# Shaping a nanobody against Pcc1

A surface made of an exposed β-strand beside a helix poses a mixed chemical problem. A binder must cover greasy side chains while satisfying the backbone groups and acidic residues nearby. Here that surface belongs to the archaeal transcription factor Pcc1, and the binder is a nanobody. All structures and outcomes below are computed predictions, with nothing measured experimentally.

Target sequence: MAQVTISIEFSTEPDKASSLLNSLKPETDSIKSKRSKASIEKRGGEVSVKLEADDITAARAAANTVIRLLNVSMATMEVLENV

Starting nanobody: QVQLVESGGGLVQAGDSLRLSCAASGRALNAKVMAWFRQAPGKEREFVAAIILRSGRTYYADSVRGRFTISKDNAKNTVNLRMNSLKSEDTAIYYCAAGNFLVRIGNHYGLADAYWGQGTQVTVSS

Folding the sequences together gives this model.
């Protein structure tokens, strides 16, 4: 059975990376199943999300969900930073 | 409106070096990742190199590793691709891309939420 792995990589400020992990970890944990899993990690400001799934369609759907959540979370932190 | 502009393409001979530049403007200035892709006639567009703008971390396709160098100029909001030891197989239209996240699927790379330039032709003759 072929395993599809997708990684999503970017960098931000370390405090924002920590806040991002805390806000997104429940969402990535909810992706877990027999056929897929997700994890989010950071090293300083470098953020990596790893997705594993049994097929490319499931992997792409999970990746799109993660990308959407990342965009929303980053925009929210930007607004709070400027207040 | 055009938000990424490539420059520096041209006709060179095998073994020569060439430097491509990509200038970002408008919404592309919000990008977190910039990259170069290329497309040879009759082939699919393929990844060349990427740089995470904040950290400076770089990624390269196996076919160009050790020969090409991607770099950034924060003052000018530009990304450069220095291409050394050019081969005829490097002949292609080179596209600059800018996006938020570098996505890897196996040996394929892409950019989420990407803006694309118009491309610049690089032709390597023997």
């Amino acid at each position: 059975m072929a395993q599809v792995t997708i990684s999503i990589e970017f960098s931000t400020e370390p405090d924002k990376a920590s806040s991002l992990l805390n806000s997104l970890k429940p969402e990535t944990d909810s992706i877990k199943s027999k056929r897929s899993k997700a994890s989010i990690e950071k090293r300083g400001g470098e953020v990596s999300v790893k997705l594993e799934a049994d097929d490319i369609t499931a992997a792409r759907a999970a990746a799109n969900t993660v990308i959407r959540l990342l965009n929303v979370s980053m925009a929210t932190m930007e607004v709070l930073e400027n207040v | 409106q055009v938000q990424l502009v490539e420059s520096g393409g041209g006709l060179v001979q095998a073994g020569d070096s060439l430097r491509l530049s990509c200038a970002a403007s408008g919404r592309a200035l919000n990008a977190k990742v910039m990259a170069w892709f290329r497309q040879a006639p009759g082939k699919e567009r393929e990844f060349v190199a990427a740089i995470i703008l904040r950290s400076g971390r770089t990624y390269y396709a196996d076919s160009v590793r050790g020969r090409f160098t991607i770099s950034k100029d924060n003052a000018k909001n530009t990304v450069n691709l220095r291409m050394n030891s050019l081969k005829s197989e490097d002949t292609a239209i080179y596209y600059c891309a800018a996006g938020n996240f570098l996505v890897r699927i196996g040996n394929h790379y892409g950019l989420a939420d990407a803006y694309w330039g118009q491309g610049t032709q690089v032709t390597v003759s023997s």

Numbering runs sequentially along each chain, without an antibody scheme. Every swap is in the binder, and each design is built from and compared with the current lead, initially the starting nanobody.

## CDR1 and CDR2 around target Phe10

Problem: What does Lys32→Arg do in CDR1?

Solution: The design ranks far better and becomes the current lead. Lysine rests against Met74 on the target helix, while arginine also reaches target Phe10 on the strand. Its longer reach and flat guanidinium group probably help cover both hydrophobic side chains.

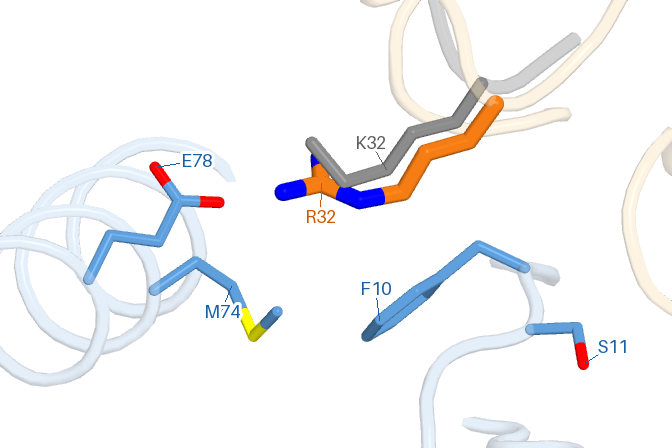
Lys32→Arg near target Phe10 and Met74, with the old side chain gray, the new one orange and target residues blue. These views use one predicted model apiece and draw its polar contacts as dashes; the discussion ignores those that don't recur across predictions.

Problem: How does Arg54→Thr fare in CDR2?

Solution: It ranks far worse and is dropped. Arginine lies along target Ser11, Thr12 and Glu13 and hydrogen-bonds to the Thr12 backbone. Threonine offers only a hydrogen bond to Ser11, and seems too short to cover this stretch.

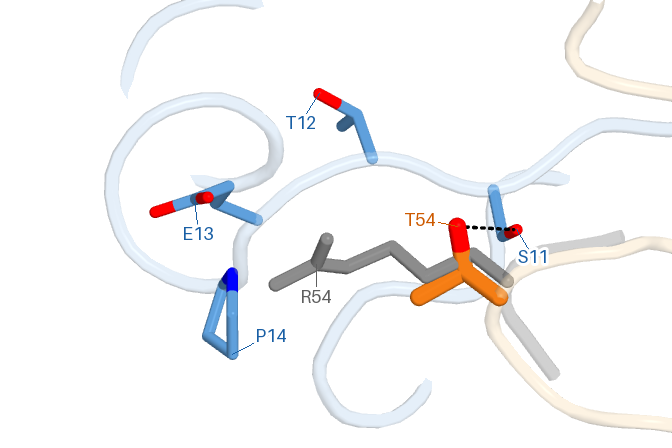
Arg54→Thr beside target Ser11, Thr12 and Glu13.

Problem: What follows from Ile52→Trp in CDR2?

Solution: A worse ranking follows, so isoleucine stays. Both residues touch target Glu9, Phe10 and Ser11. Binder Arg104 gains a hydrogen bond to target Ser7, but binder Arg54 and Ser55 lose their packing against target Ser11 and Glu46, respectively. The bulky ring may displace its neighbours.

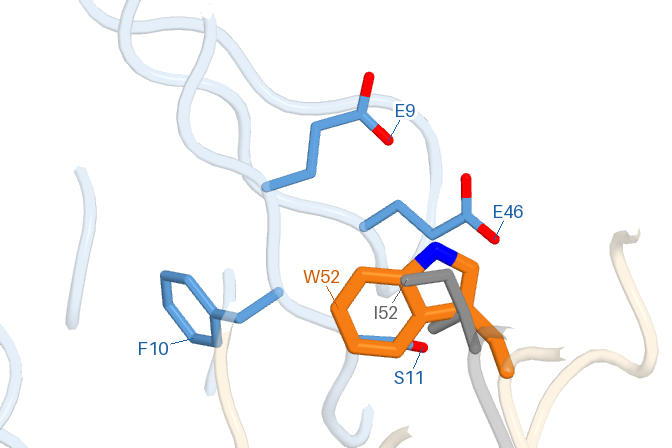
Ile52→Trp beside target Glu9, Phe10 and Ser11.

Problem: How does Ile52→Arg compare at the same position?

Solution: This design ranks far worse and is set aside. Arginine forms salt bridges with target Glu9 and Glu46 and hydrogen bonds to Ser11 and the Phe10 backbone. However, binder Arg32 loses target Phe10, and binder Ser55 stops leaning on target Glu46. The new polar bonds apparently cannot repay the disturbed packing and the cost of burying a charge.

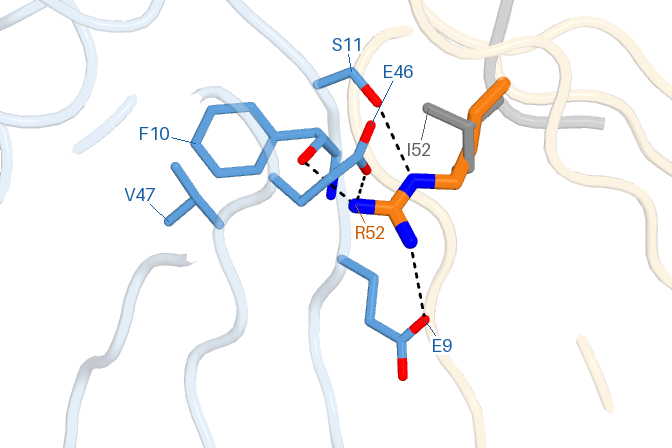
Ile52→Arg among target Glu9, Phe10, Ser11 and Glu46.

## The polar rim: target Ser11, Glu46 and Asn71

Problem: What is the effect of Ser55→His in CDR2?

Solution: The design ranks worse, and the current lead stands. Serine sits against target Glu46. Histidine keeps that contact, extends to Gly45 and hydrogen-bonds to Ser11, so the contacts alone do not explain the decline.

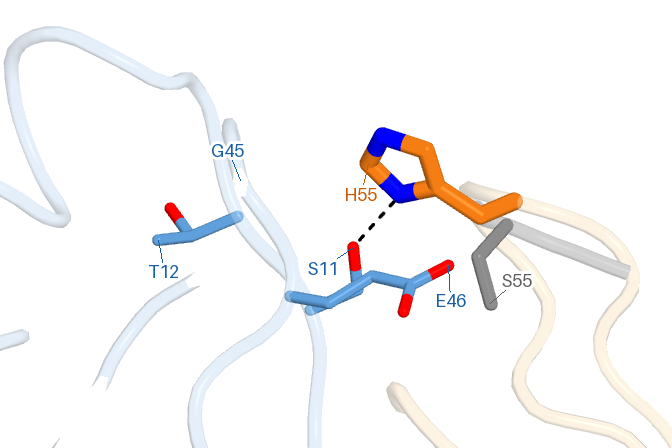
Ser55→His near target Ser11, Gly45 and Glu46.

Problem: And the smaller step, Ser55→Thr?

Solution: It ranks far worse and is discarded. Threonine still touches target Glu46 and adds a hydrogen bond to it. Its branching methyl group may fit this turn poorly, though no lost contact shows that.

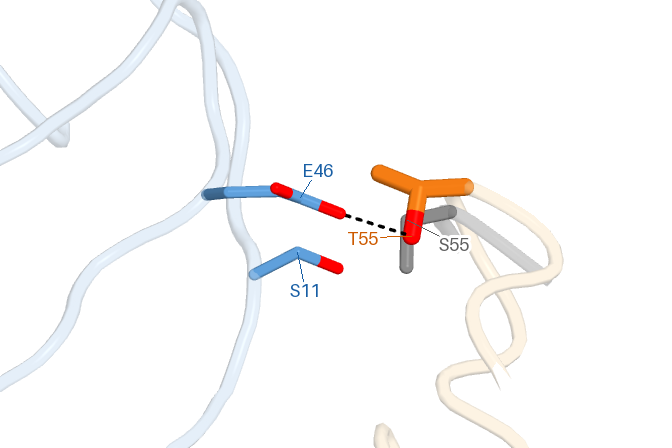
Ser55→Thr beside target Ser11 and Glu46.

Problem: What happens with Asn100→Leu in CDR3?

Solution: The ranking is worse, so asparagine remains. Its amide hydrogen-bonds to Asn71 on the target helix, whereas leucine merely grazes Asn71 and Phe10. Binder Ile52 also loses target Glu9. A polar partnership seems to be traded for very little packing.

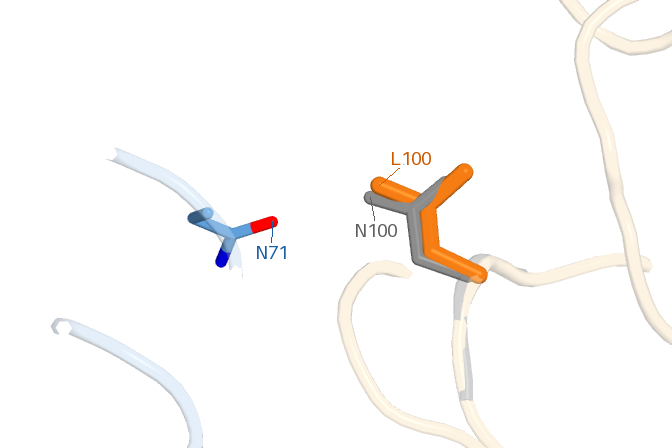
Asn100→Leu beside target Asn71.

Problem: Back in CDR2, how does Ser55→Asn rank?

Solution: It ranks worse and is not kept. Asparagine replaces serine's packing against target Glu46 with a hydrogen bond. Meanwhile binder Arg32 loses target Met74, and binder Ile52 loses target Glu9 and Phe10, suggesting that the larger residue shifts the loops.

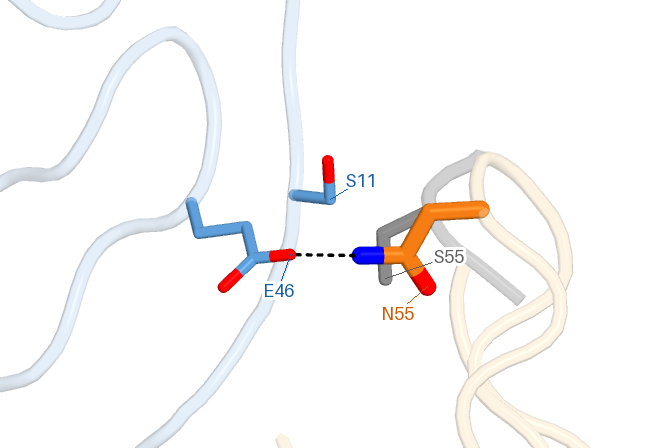
Ser55→Asn near target Ser11 and Glu46.

Problem: What does Arg32→Asn/Arg54→Pro/Ser55→Arg do across CDR1 and CDR2?

Solution: The combination ranks worse, leaving the current lead unchanged. Asn32 gives up target Phe10 and only brushes Met74 and Ser11. Pro54 keeps target Ser11 but loses Thr12 and Glu13, and Arg55 scarcely meets target Ser11 or Glu46. Contact thins at every changed position, so no single swap can be blamed.

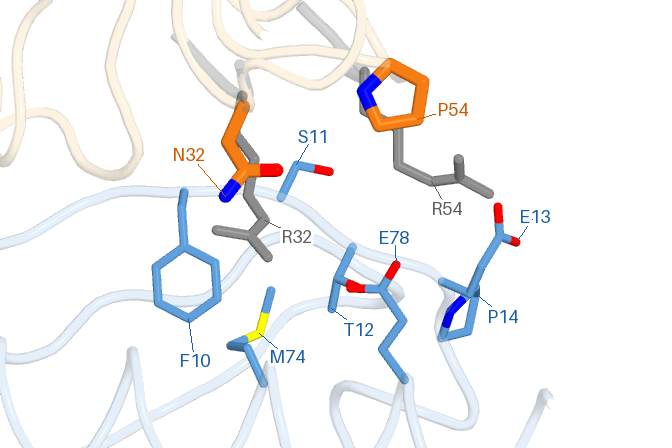
Arg54→Pro and Arg32→Asn with target Phe10, Ser11, Thr12, Glu13 and Met74.

## CDR2 at the end of the target strand

Problem: What comes of Ile52→Leu?

Solution: This design ranks better and takes over as the current lead. Leucine keeps target Phe10 and Ser11 while releasing Glu9. Binder Arg54 and Ser55 gain backbone hydrogen bonds to target Ser11, and binder Arg57 settles against target Glu46. Moving the branch point, with size and greasiness unchanged, probably lets the loop seat more closely.

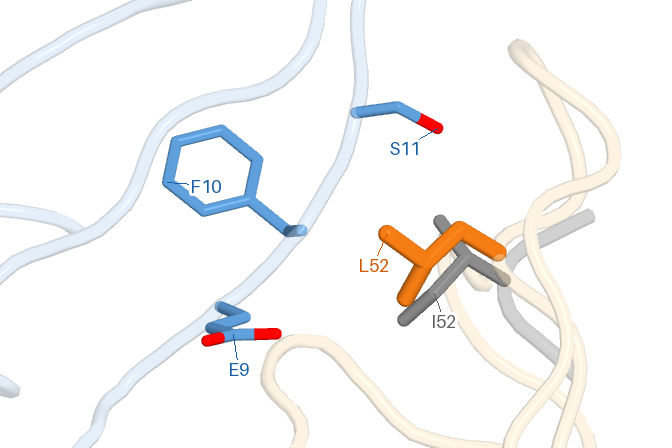
Ile52→Leu beside target Glu9, Phe10 and Ser11.

Problem: With leucine next to it in the loop, how does Ser55→Gln fare?

Solution: It ranks worse, so serine stays. In the current lead, serine hydrogen-bonds to target Ser11 and Glu46. Glutamine loses these bonds, although it touches Ser11, Gly45 and Glu46 and bonds to the Thr12 backbone, while binder Leu102 gains contact with target Glu9. Every larger residue tried alone here ranks worse, suggesting that the turn needs a small one.

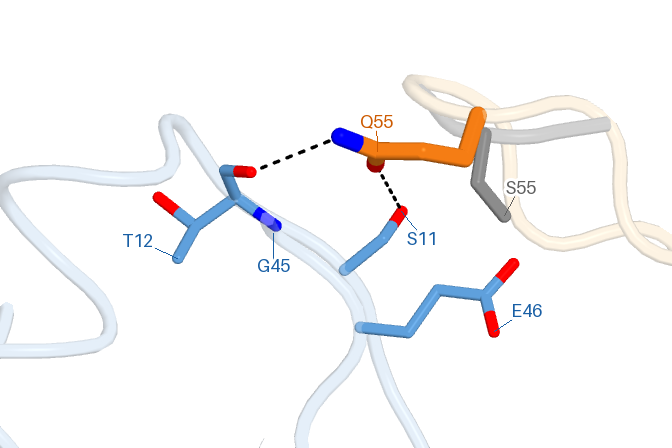
Ser55→Gln among target Ser11, Thr12, Gly45 and Glu46.

Problem: What does Leu53→Tyr do in CDR2?

Solution: The design ranks about the same and is not adopted. Either side chain only skims target Ser11, so this position probably contributes little to the interface.

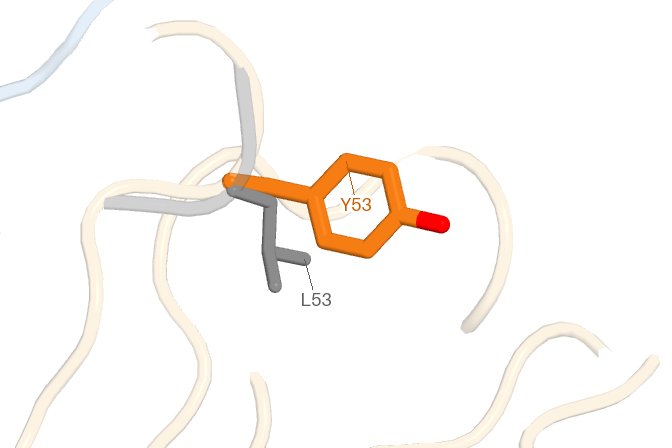
Leu53→Tyr, with no target residue close enough to draw.

Problem: How does CDR2 respond to Leu52→Asn/Ser55→His/Arg57→Tyr?

Solution: The design ranks far worse and is dropped. Its placement on the target is too uncertain for new contacts to be read. The swaps remove the leucine against target Phe10, the serine bonded to Ser11 and Glu46, and the arginine salt-bridged to Glu46. Losing these together plausibly unseats the loop, but their shares are unknown.

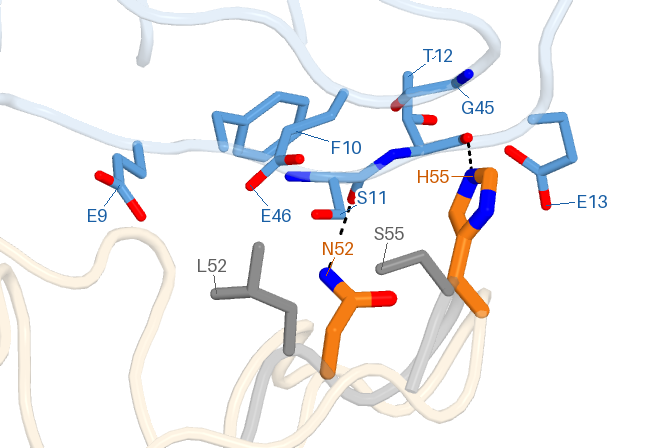
Ser55→His and Leu52→Asn with target Phe10, Ser11 and Glu46.

## CDR3 and CDR2 along the strand and helix

Problem: What does Gly106→Asn/His108→Gly/Asp113→Asn do in CDR3?

Solution: Together the swaps rank better, and all enter the current lead. Gly106 hardly reaches target Thr5, whereas Asn106 rests against target Val4 and hydrogen-bonds to the Thr5 backbone, including through its own backbone. Position 108 has no lasting target contact either way, and Asn113 keeps aspartate's hydrogen bond to target Asn71. Longer strand pairing is a plausible cause, but no swap is tested alone.

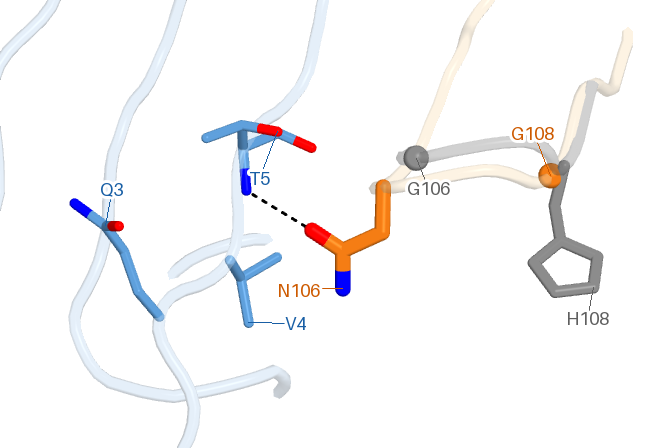
Gly106→Asn and His108→Gly with target Gln3, Val4 and Thr5.

Problem: What results from Arg54→Tyr/Val103→Ile/Ile105→Asp, spanning CDR2 and CDR3?

Solution: The ranking is about the same, and the current lead stays. Tyr54 loses arginine's salt bridge to target Glu13 but keeps the backbone bond to Ser11 and covers Ser11 through Pro14. Ile103 touches target Ile8 as valine does. Asp105 largely gives up target Ile6, and binder Asn106 loses target Val4 and Thr5. Gains and losses may cancel, though this design cannot separate them.

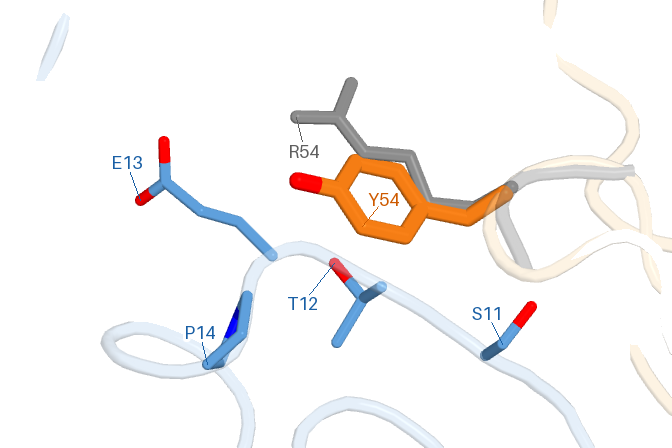
Arg54→Tyr along target Ser11, Thr12, Glu13 and Pro14.

Problem: How does Ala112→Asp fare in CDR3?

Solution: It ranks about level with the current lead and is not carried forward. Alanine nestles against Ile67 on the target helix, while aspartate only grazes Ile67 and Asn71. Binder Asn113 also loses its hydrogen bond to target Asn71. The contacts do not explain why these losses cost so little.

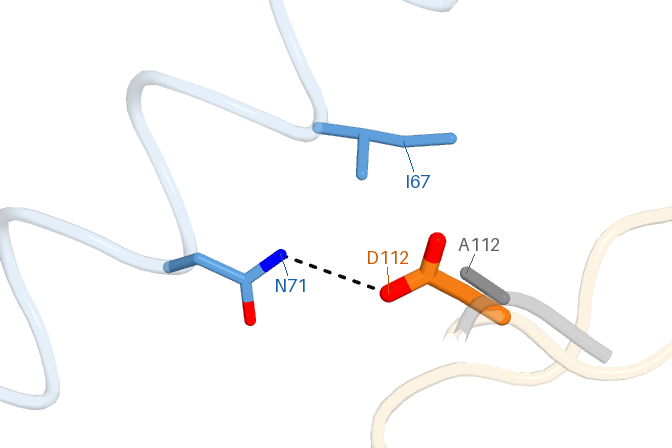
Ala112→Asp near target Ile67 and Asn71.

## The whole interface

The best design overall carries Lys32→Arg/Ile52→Leu/Gly106→Asn/His108→Gly/Asp113→Asn. It ranks far better than the starting nanobody, and its interface is predicted with confidence.

Final nanobody: QVQLVESGGGLVQAGDSLRLSCAASGRALNARVMAWFRQAPGKEREFVAAILLRSGRTYYADSVRGRFTISKDNAKNTVNLRMNSLKSEDTAIYYCAAGNFLVRINNGYGLANAYWGQGTQVTVSS

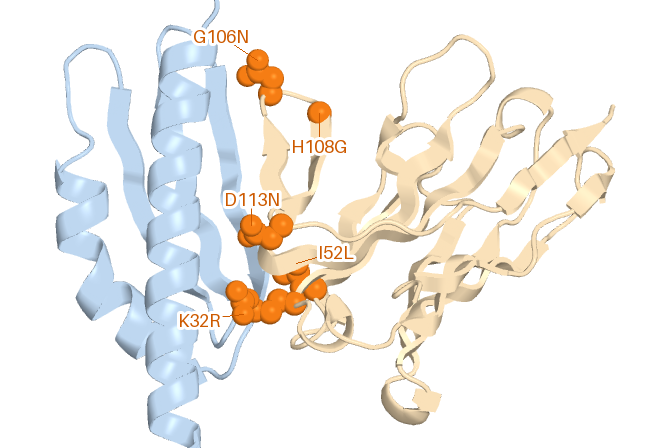
The final complex, with the target pale blue, the binder pale orange and side chains that differ from the start as orange spheres.

The predictions favor a CDR3 that pairs with the target strand, joining the backbones of binder Leu102, Arg104 and Asn106 to target Glu9, Ser7 and Thr5. Binder Phe101, never varied here, lies among target Ile8, Phe10, Ile67, Leu70 and Asn71. Binder Asn100 and Asn113 hydrogen-bond to target Asn71, with asparagine preferred to leucine at 100.

In the other loops, the predictions favor arginine at binder position 32 to span target Phe10 and Met74, leucine at 52 against Phe10, and a small serine at 55. Position 54 appears to want a large side chain along target Ser11 to Glu13, either arginine or possibly tyrosine. Binder Arg57 and Tyr59 supply polar partners for target Glu46 and Glu9.

The predictions disfavor bulk or charge at 52, a short side chain at 54 and enlargement at 55. On this surface, an added hydrogen bond or salt bridge seems a poor trade when it disturbs the fit of neighbouring residues.